The binder covers a mostly helical surface of a Rap1a immunity protein domain-containing protein, where charged and nonpolar side chains lie close together. It is an antibody Fv, and loops from both of its chains meet this surface. All structures and binding effects described here are computed, not measured, and may be mistaken.

Target: MRLLPLVIMLSACAVCQAQGTRTWHFTGAELVAALEGRMPSELRDASRSRQFSSSYAQAYVVGIADQTQGTVWCTPTGVLPHELKDRVYSYLSKLPTSRLAENAGPLVSEALHQAFACR

Starting design: VH: QVQLVQSGAEVKKPGASVKVSCKASGYTFADKNFNWMRQAPGQGLEWMGWIFRNDGKTKYADKFQGRVTFTLDTSISTAYMELSRLRSDDTAVYYCARRGGQDTFQFAYWGQGTLVTVSS VL: DVVMTQSPLSLPVTLGQPASISCRSSQSLLFDDDNTLLHWYLQKPGQSPQLLIYKVSNRASGVPDRFSGSGSGTDFTLKISRVEAEDVGVYYCMQGLGEPETFGQGTKLEIK

This is the structural model for those sequences.
Amino acid sequence: MRLLPLVIMLSACAVCQAQGTRTWHFTGAELVAALEGRMPSELRDASRSRQFSSSYAQAYVVGIADQTQGTVWCTPTGVLPHELKDRVYSYLSKLPTSRLAENAGPLVSEALHQAFACR
Amino acid sequence: QVQLVQSGAEVKKPGASVKVSCKASGYTFADKNFNWMRQAPGQGLEWMGWIFRNDGKTKYADKFQGRVTFTLDTSISTAYMELSRLRSDDTAVYYCARRGGQDTFQFAYWGQGTLVTVSS
Amino acid sequence: DVVMTQSPLSLPVTLGQPASISCRSSQSLLFDDDNTLLHWYLQKPGQSPQLLIYKVSNRASGVPDRFSGSGSGTDFTLKISRVEAEDVGVYYCMQGLGEPETFGQGTKLEIK
Repeated sequence: MRLLPLVIMLSACAVCQAQGTRTWHFTGAELVAALEGRMPSELRDASRSRQFSSSYAQAYVVGIADQTQGTVWCTPTGVLPHELKDRVYSYLSKLPTSRLAENAGPLVSEALHQAFACR
Repeated sequence: QVQLVQSGAEVKKPGASVKVSCKASGYTFADKNFNWMRQAPGQGLEWMGWIFRNDGKTKYADKFQGRVTFTLDTSISTAYMELSRLRSDDTAVYYCARRGGQDTFQFAYWGQGTLVTVSS
Repeated sequence: DVVMTQSPLSLPVTLGQPASISCRSSQSLLFDDDNTLLHWYLQKPGQSPQLLIYKVSNRASGVPDRFSGSGSGTDFTLKISRVEAEDVGVYYCMQGLGEPETFGQGTKLEIK
């Protein structure tokens, strides 16, 4: 009568529920900030923070490029990571503010397709 | 082609404020941040900070924190720098500038400069 | 803050002769993948600064090939192989490694 089985409770309640939180990482605007070396970080050194932001954005872009190579975008030769970043940055920089509020992943794909269309 | 056109020269008394404008053309205003620099007569260049175009976030150099405010009017593609509590050593040419690339951090595009003279 | 030190501060040169300007930073300007964030500007009399060379050795659009940059780590050099009258002005090096971006004191190039 006395002993209840107790499950260790994960309090996922109100925090998960009420936020309306998106399930993807970057908006286009946030990726632009990261590409410009301005992504928030806990690093206090300005040069380390700038380097972290740039490297993080590059990894994001390259990850999408690797997933979509041969379908969304194509090249017969290798393309350097910084060339991918430059094309993505140029594309995002021309977008209206409303598009920059969207998920950055598809926007990166659009940029790569425009720059390196499959033939 | 990027152009940055600044407002004209200003003469101010100590304790006043000045607001310098920088109008961008040649591509959409939405895609770049504005940096501000100044150059005292016969002196080198000094970075004052930036405003990020997409969300209006600002960074101010420590020296100007509390005296400078950057703002935007996106409807006319114009950035503003306001410096308050002017002193005679704030006499300088003020420049707006924009970067040429995201990971190289050079200032590729400069306004023509705005002379602000602070004299009693 | 990264300190940028130029020499000489005054550089009188005879037309058609070479010129060389040195810039030293208080720390390495190496960023990543051999990208070194050292830039050169020219401010002609009465004008705003203009980008001359970015990332040590890359000439900006419209810059003549008589301008060249070199160096690594903390030591950098701008060279003009043959000085022309239009090259008069103040030359600045700048670091882009971190905020605040900082400039050298300037080198005033004059024709003798």

Binder residues carry H: for the heavy chain or L: for the light chain, and unprefixed residues belong to the target. Numbering is sequential along each chain and follows no antibody scheme.

The first mutant, L:D33E, lengthens a CDR-L1 aspartate that has no stable contact with the target. If it is applied, binding is predicted to stay about flat. The glutamate finds no partner either, and although H:Q102 slips off L35, the net effect is negligible. The starting design remains the running best.

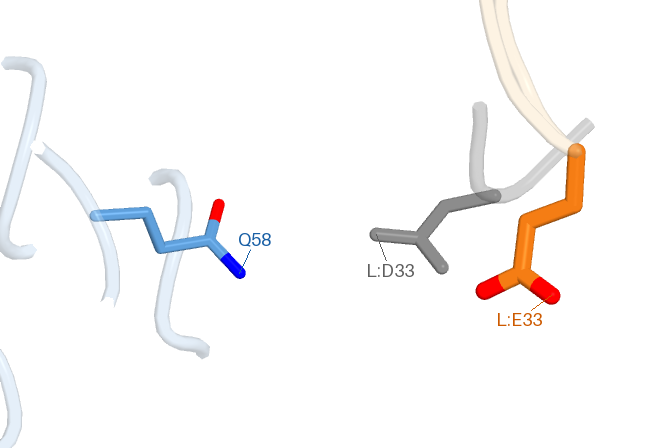
L:D33E near Q58, with the old side chain in gray, the new one in orange and target residues in blue. The close-ups each come from a single predicted structure, whose polar contacts are dashed; the text counts only contacts that most of the models share.

L:L97I changes a CDR-L3 leucine that rests against S47. In this variant, the modelled bond with the target is stronger than in the running best. Isoleucine touches the same serine, so its branch near the backbone may improve the fit or steady the loop. The mutation is kept.

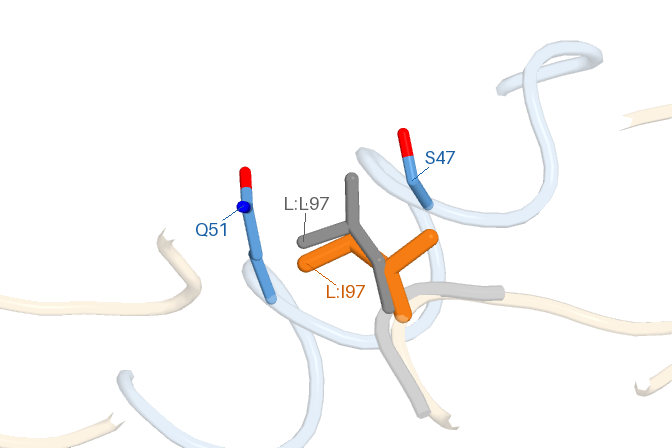
L:L97I beside S47 and Q51.

H:D103N and H:F105T come together in CDR-H3, where the aspartate hydrogen-bonds to S54 and forms a salt bridge with K85, and the phenylalanine lies against E36, G37 and R50. Introduce both and what you get is a steep decline in predicted binding. The mutant cannot be placed reliably on the target. Losing the charge, the ring or both could be responsible, and the pair is dropped.

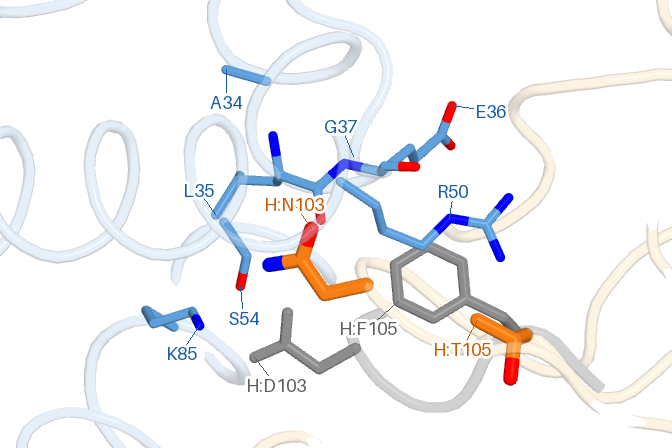
H:D103N and H:F105T laid onto the earlier design's pose, near E36, G37, R50, S54 and K85.

H:Q102L replaces a CDR-H3 glutamine that touches L35 and Y89 and hydrogen-bonds to D86. It is worth a look, because it greatly improves computed binding. Leucine gives up the hydrogen bond, keeps L35 and Y89, and reaches E36. A nonpolar side chain probably suits this greasy patch better than an amide, which is costly to strip of water. It joins the running best.

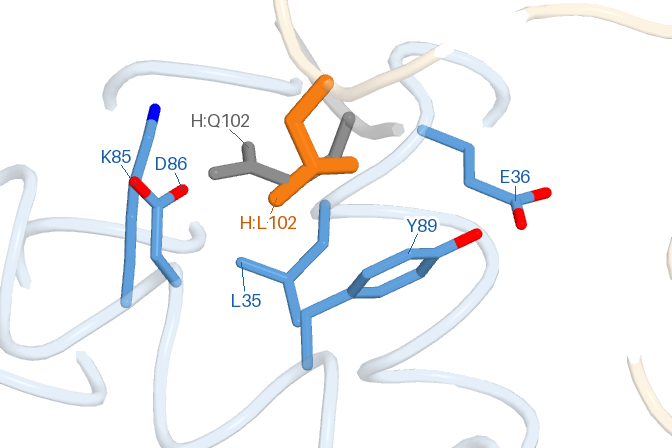
H:Q102L among L35, E36, K85, D86 and Y89.

H:D103K reverses the charge of the aspartate that pairs with K85 and bonds to S54. Against the target, this form is predicted to perform far worse than the running best. Both interactions vanish and the new lysine sits against K85, so repulsion likely replaces attraction. The aspartate stays.

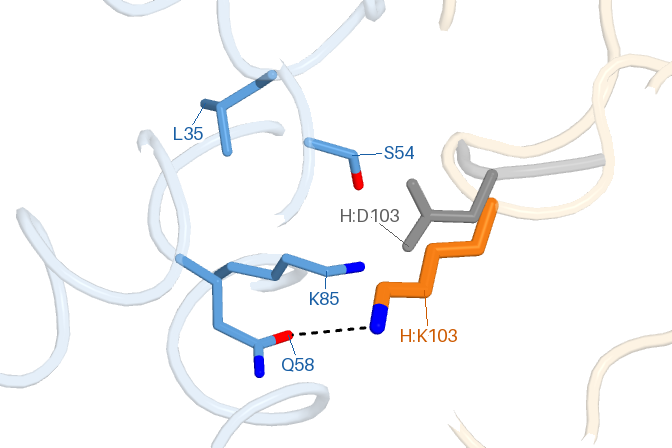
H:D103K with S54 and K85.

L:I97N puts an amide in place of the isoleucine on S47. Under this mutation, modelled binding is much worse. Asparagine still meets S47, but H:N33 and H:L102 lose E36, and L:F31 loses S54. A polar residue here seems to unsettle how both chains sit, and isoleucine is retained.

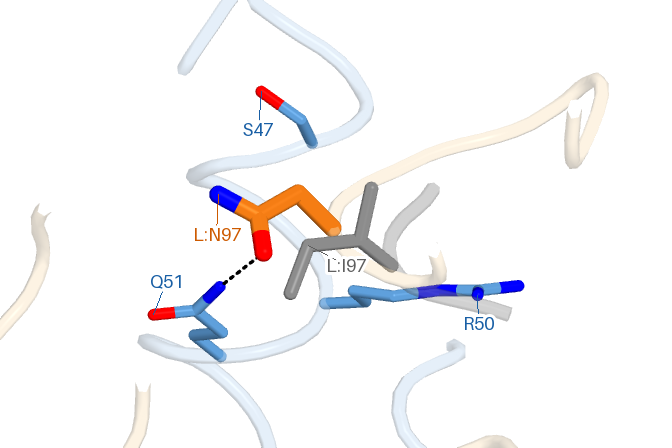
L:I97N near S47, R50 and Q51.

H:N54V alters a CDR-H2 asparagine that leans on A29. If it is applied, binding is expected to go up. Valine holds A29 and adds L100, plausibly because its methyl groups match these nonpolar neighbours. Nearby, H:K32 gains V32, and H:N33 shifts its hydrogen bond from E36 to R38. This mutant becomes the running best.

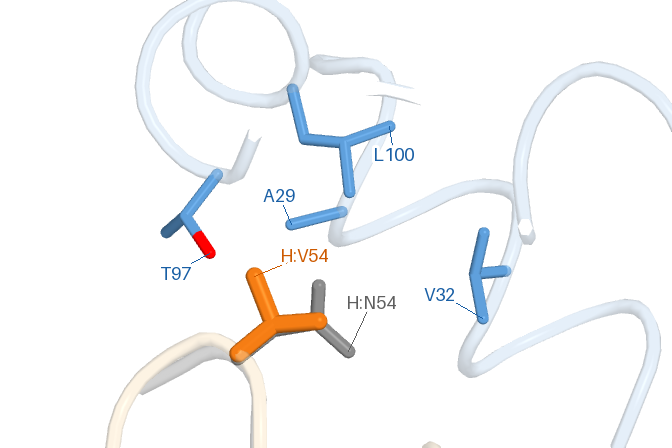
H:N54V with A29, V32, T97 and L100.

L:F31L is paired with the reversion L:I97L. The CDR-L1 phenylalanine covers R50, Q51 and S54, with a backbone hydrogen bond to Q51, while the isoleucine touches S47. In this variant, the predicted bond with the target is far weaker than in the running best. Of those contacts only S54 is lost, though H:K32 also leaves V32 and H:N33 stops pressing against R38. Removing the ring may add to the cost of the reversion, but their shares are unclear. Neither is kept.

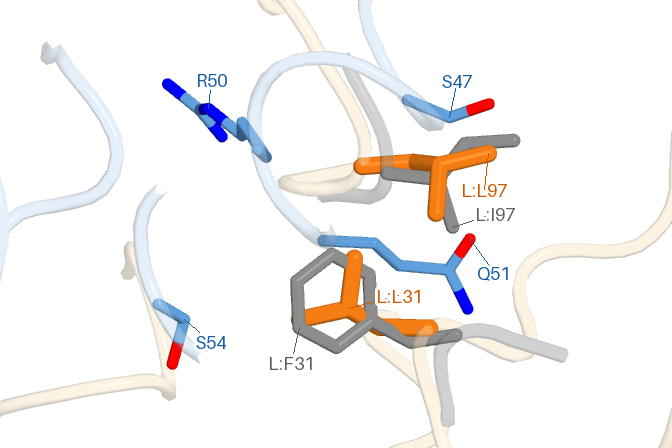
L:F31L and L:I97L along S47, R50, Q51 and S54.

L:G96W and L:I97P change adjacent residues: a glycine whose backbone hydrogen-bonds to R50, and the isoleucine on S47. Introduce them and the result is a large drop in computed binding, with no trustworthy arrangement of the complex. Tryptophan's bulk or proline's rigidity could distort CDR-L3, and both are set aside.

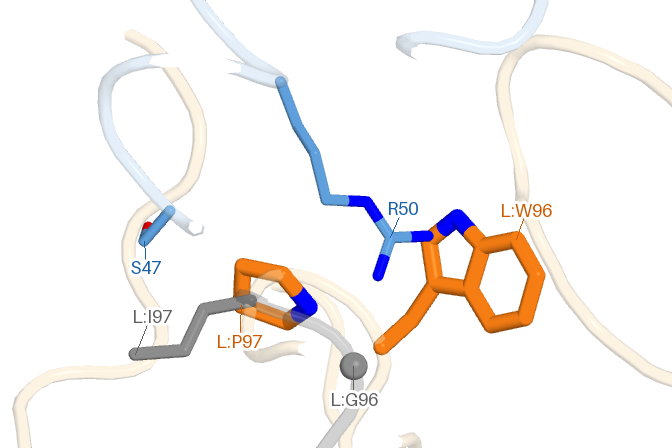
L:G96W and L:I97P with S47 and R50.

H:D31N, at a CDR-H1 aspartate with no lasting contact in the running best, comes with L:I97L at the S47 contact. The pair merits a look, because it hardly moves predicted binding. Yet H:N31 hydrogen-bonds to T97 and the backbone of L92, S93 and L95, and nestles against S93 and L100. H:R53 and H:V54 reach T97, H:K32 trades V32 and its bond to the S93 backbone for Y89, and L:L97 still touches S47. A gain from asparagine may be cancelling a loss from leucine. The running best is unchanged.

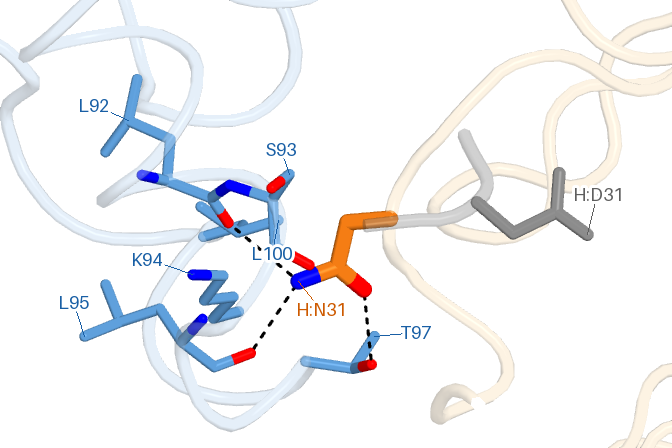
H:D31N near L92, S93, L95, T97 and L100, with the old binder laid onto the new pose.

L:G96W alone replaces the glycine that bonds to R50 through its backbone. This form performs far worse than the running best in the prediction, and its position on the target is uncertain. Tryptophan thus does the damage even without proline, perhaps because it lacks room or the loop needs glycine's flexibility. Glycine stays.

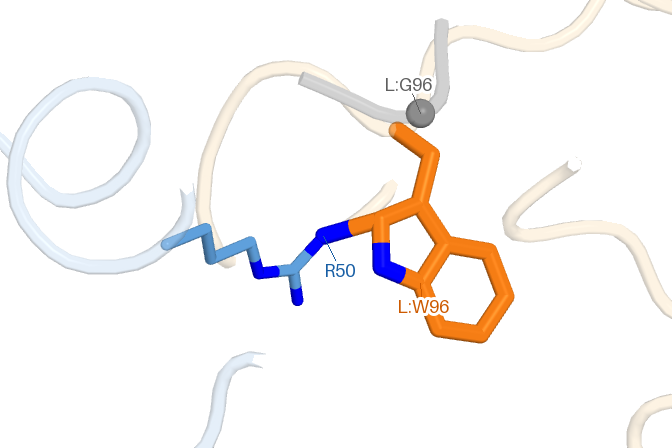
L:G96W beside R50.

L:G98F adds a ring at a glycine that only grazes A46, S47 and R50. Under it, expected binding is much worse. The phenylalanine rests on S47, while H:F29 gains S90 and H:F52 gains A33. These added contacts do not explain the loss, though strain in the loop might. It is not carried forward.

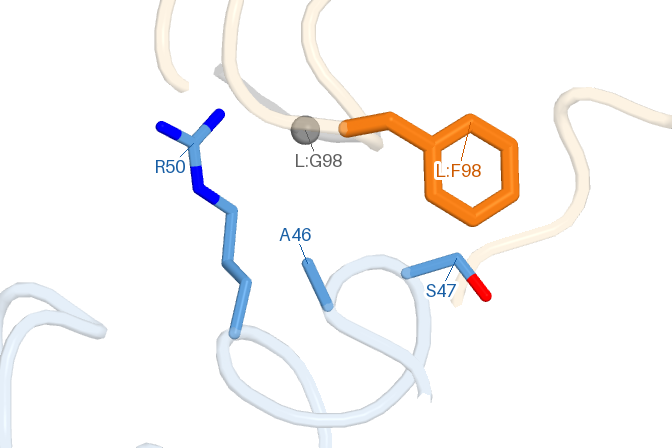
L:G98F next to A46, S47 and R50.

H:D31N is next combined with H:N33T. The aspartate has no settled partner, and H:N33 touches and hydrogen-bonds to R38. If both are applied, binding is predicted to rise. H:N31 again bonds to T97 and the backbone of L92, S93 and L95, with the same shifts at H:K32, H:R53 and H:V54. H:T33 lies against R38 without the hydrogen bond. Unlike aspartate, asparagine's side chain can donate hydrogen bonds to carbonyls exposed at a helix end, which may help here, but neither mutation is tested alone. Both are kept.

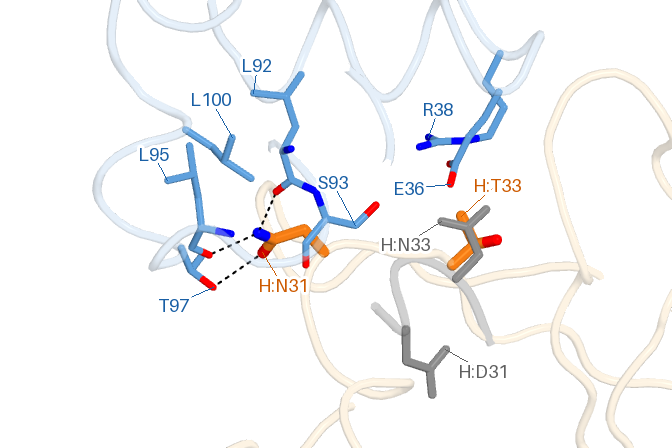
H:D31N and H:N33T near R38, L92, S93, L95 and T97, with the old binder laid onto the new pose.

H:D103E lengthens the acid that engages S54 and K85. In this variant, the computed bond with the target is weaker than in the running best. Glutamate keeps the salt bridge and presses on K85 but loses S54, suggesting that length matters as well as charge. Aspartate is retained.

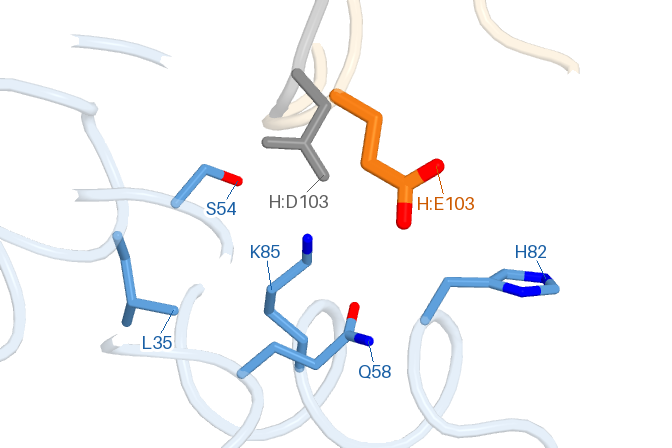
H:D103E with S54, H82 and K85.

H:Y27W enlarges a CDR-H1 tyrosine that lies against K94. Introduce it and you get no real shift in predicted binding. Tryptophan makes no consistent contact, so the one with K94 probably contributes little. The running best keeps tyrosine.

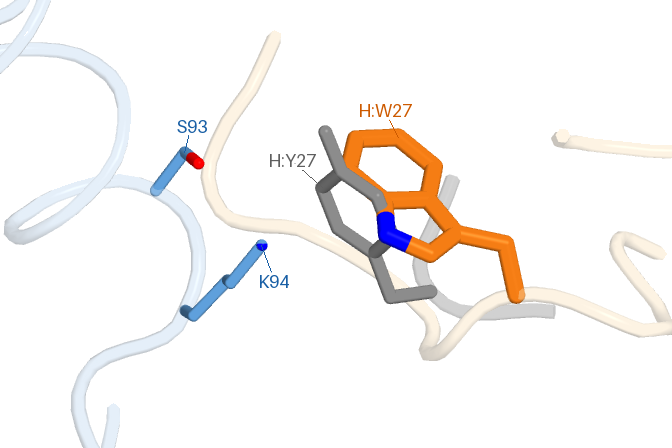
H:Y27W near S93 and K94.

H:F105Y adds a hydroxyl to the ring covering E36, G37 and R50. It is worth a look, because it leaves modelled binding about where it is. Tyrosine covers the same residues, which suggests that the shared ring does the work. Phenylalanine stays.

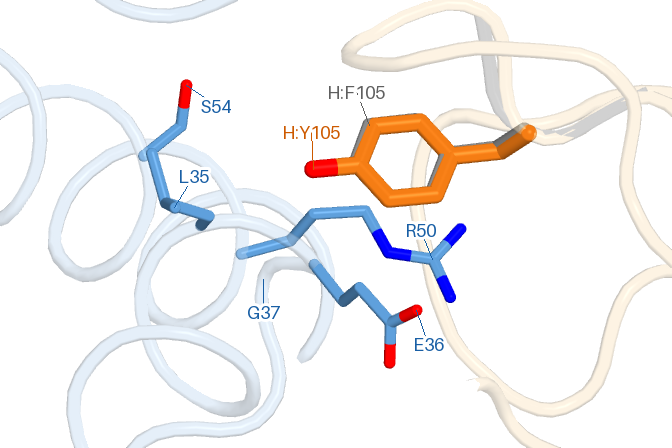
H:F105Y against E36, G37 and R50.

L:F31E puts an acid in place of the ring spanning R50, Q51 and S54. Against the target, this form is expected to perform worse than the running best. Glutamate touches only Q51, loses the backbone hydrogen bond and forms no salt bridge with R50. A broad flat surface apparently serves better here than a negative charge, and the mutation is dropped.

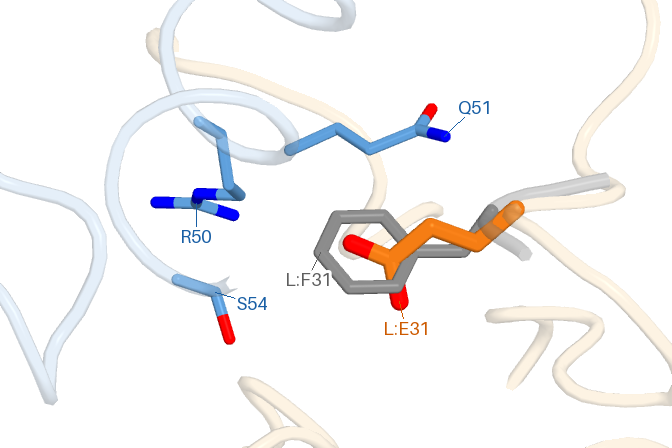
L:F31E beside R50, Q51 and S54.

The best design overall carries H:D31N, H:N33T, H:N54V, H:Q102L and L:L97I. It is predicted to bind far better than the starting design, and its interface is modelled with confidence.

Final design: VH: QVQLVQSGAEVKKPGASVKVSCKASGYTFANKTFNWMRQAPGQGLEWMGWIFRVDGKTKYADKFQGRVTFTLDTSISTAYMELSRLRSDDTAVYYCARRGGLDTFQFAYWGQGTLVTVSS VL: DVVMTQSPLSLPVTLGQPASISCRSSQSLLFDDDNTLLHWYLQKPGQSPQLLIYKVSNRASGVPDRFSGSGSGTDFTLKISRVEAEDVGVYYCMQGIGEPETFGQGTKLEIK

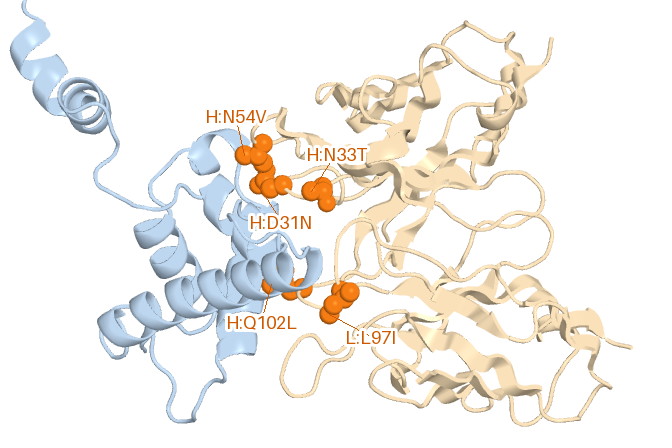
The whole final complex, with the target in pale blue, the binder in pale orange and side chains that differ from the start as orange spheres.

Against this target, the predictions favor nonpolar side chains on nonpolar patches: above all H:L102 on L35 and Y89, and also H:V54 on A29 and L100. They favor a short acid, H:D103, between S54 and K85, and the branched L:I97 on S47. In CDR-H1 they prefer H:N31, bonding to the helix end around S93, together with H:T33 on R38.

Around R50, the favored arrangement has an aromatic ring at L:F31, either phenylalanine or tyrosine at H:105, and the backbone hydrogen bond from L:G96. L:E99 and L:E101 add salt bridges to R50, though neither is varied. The predictions argue against a positive charge or a longer acid at H:103, asparagine at L:97, an acid at L:31, and bulky rings in place of L:G96 or L:G98.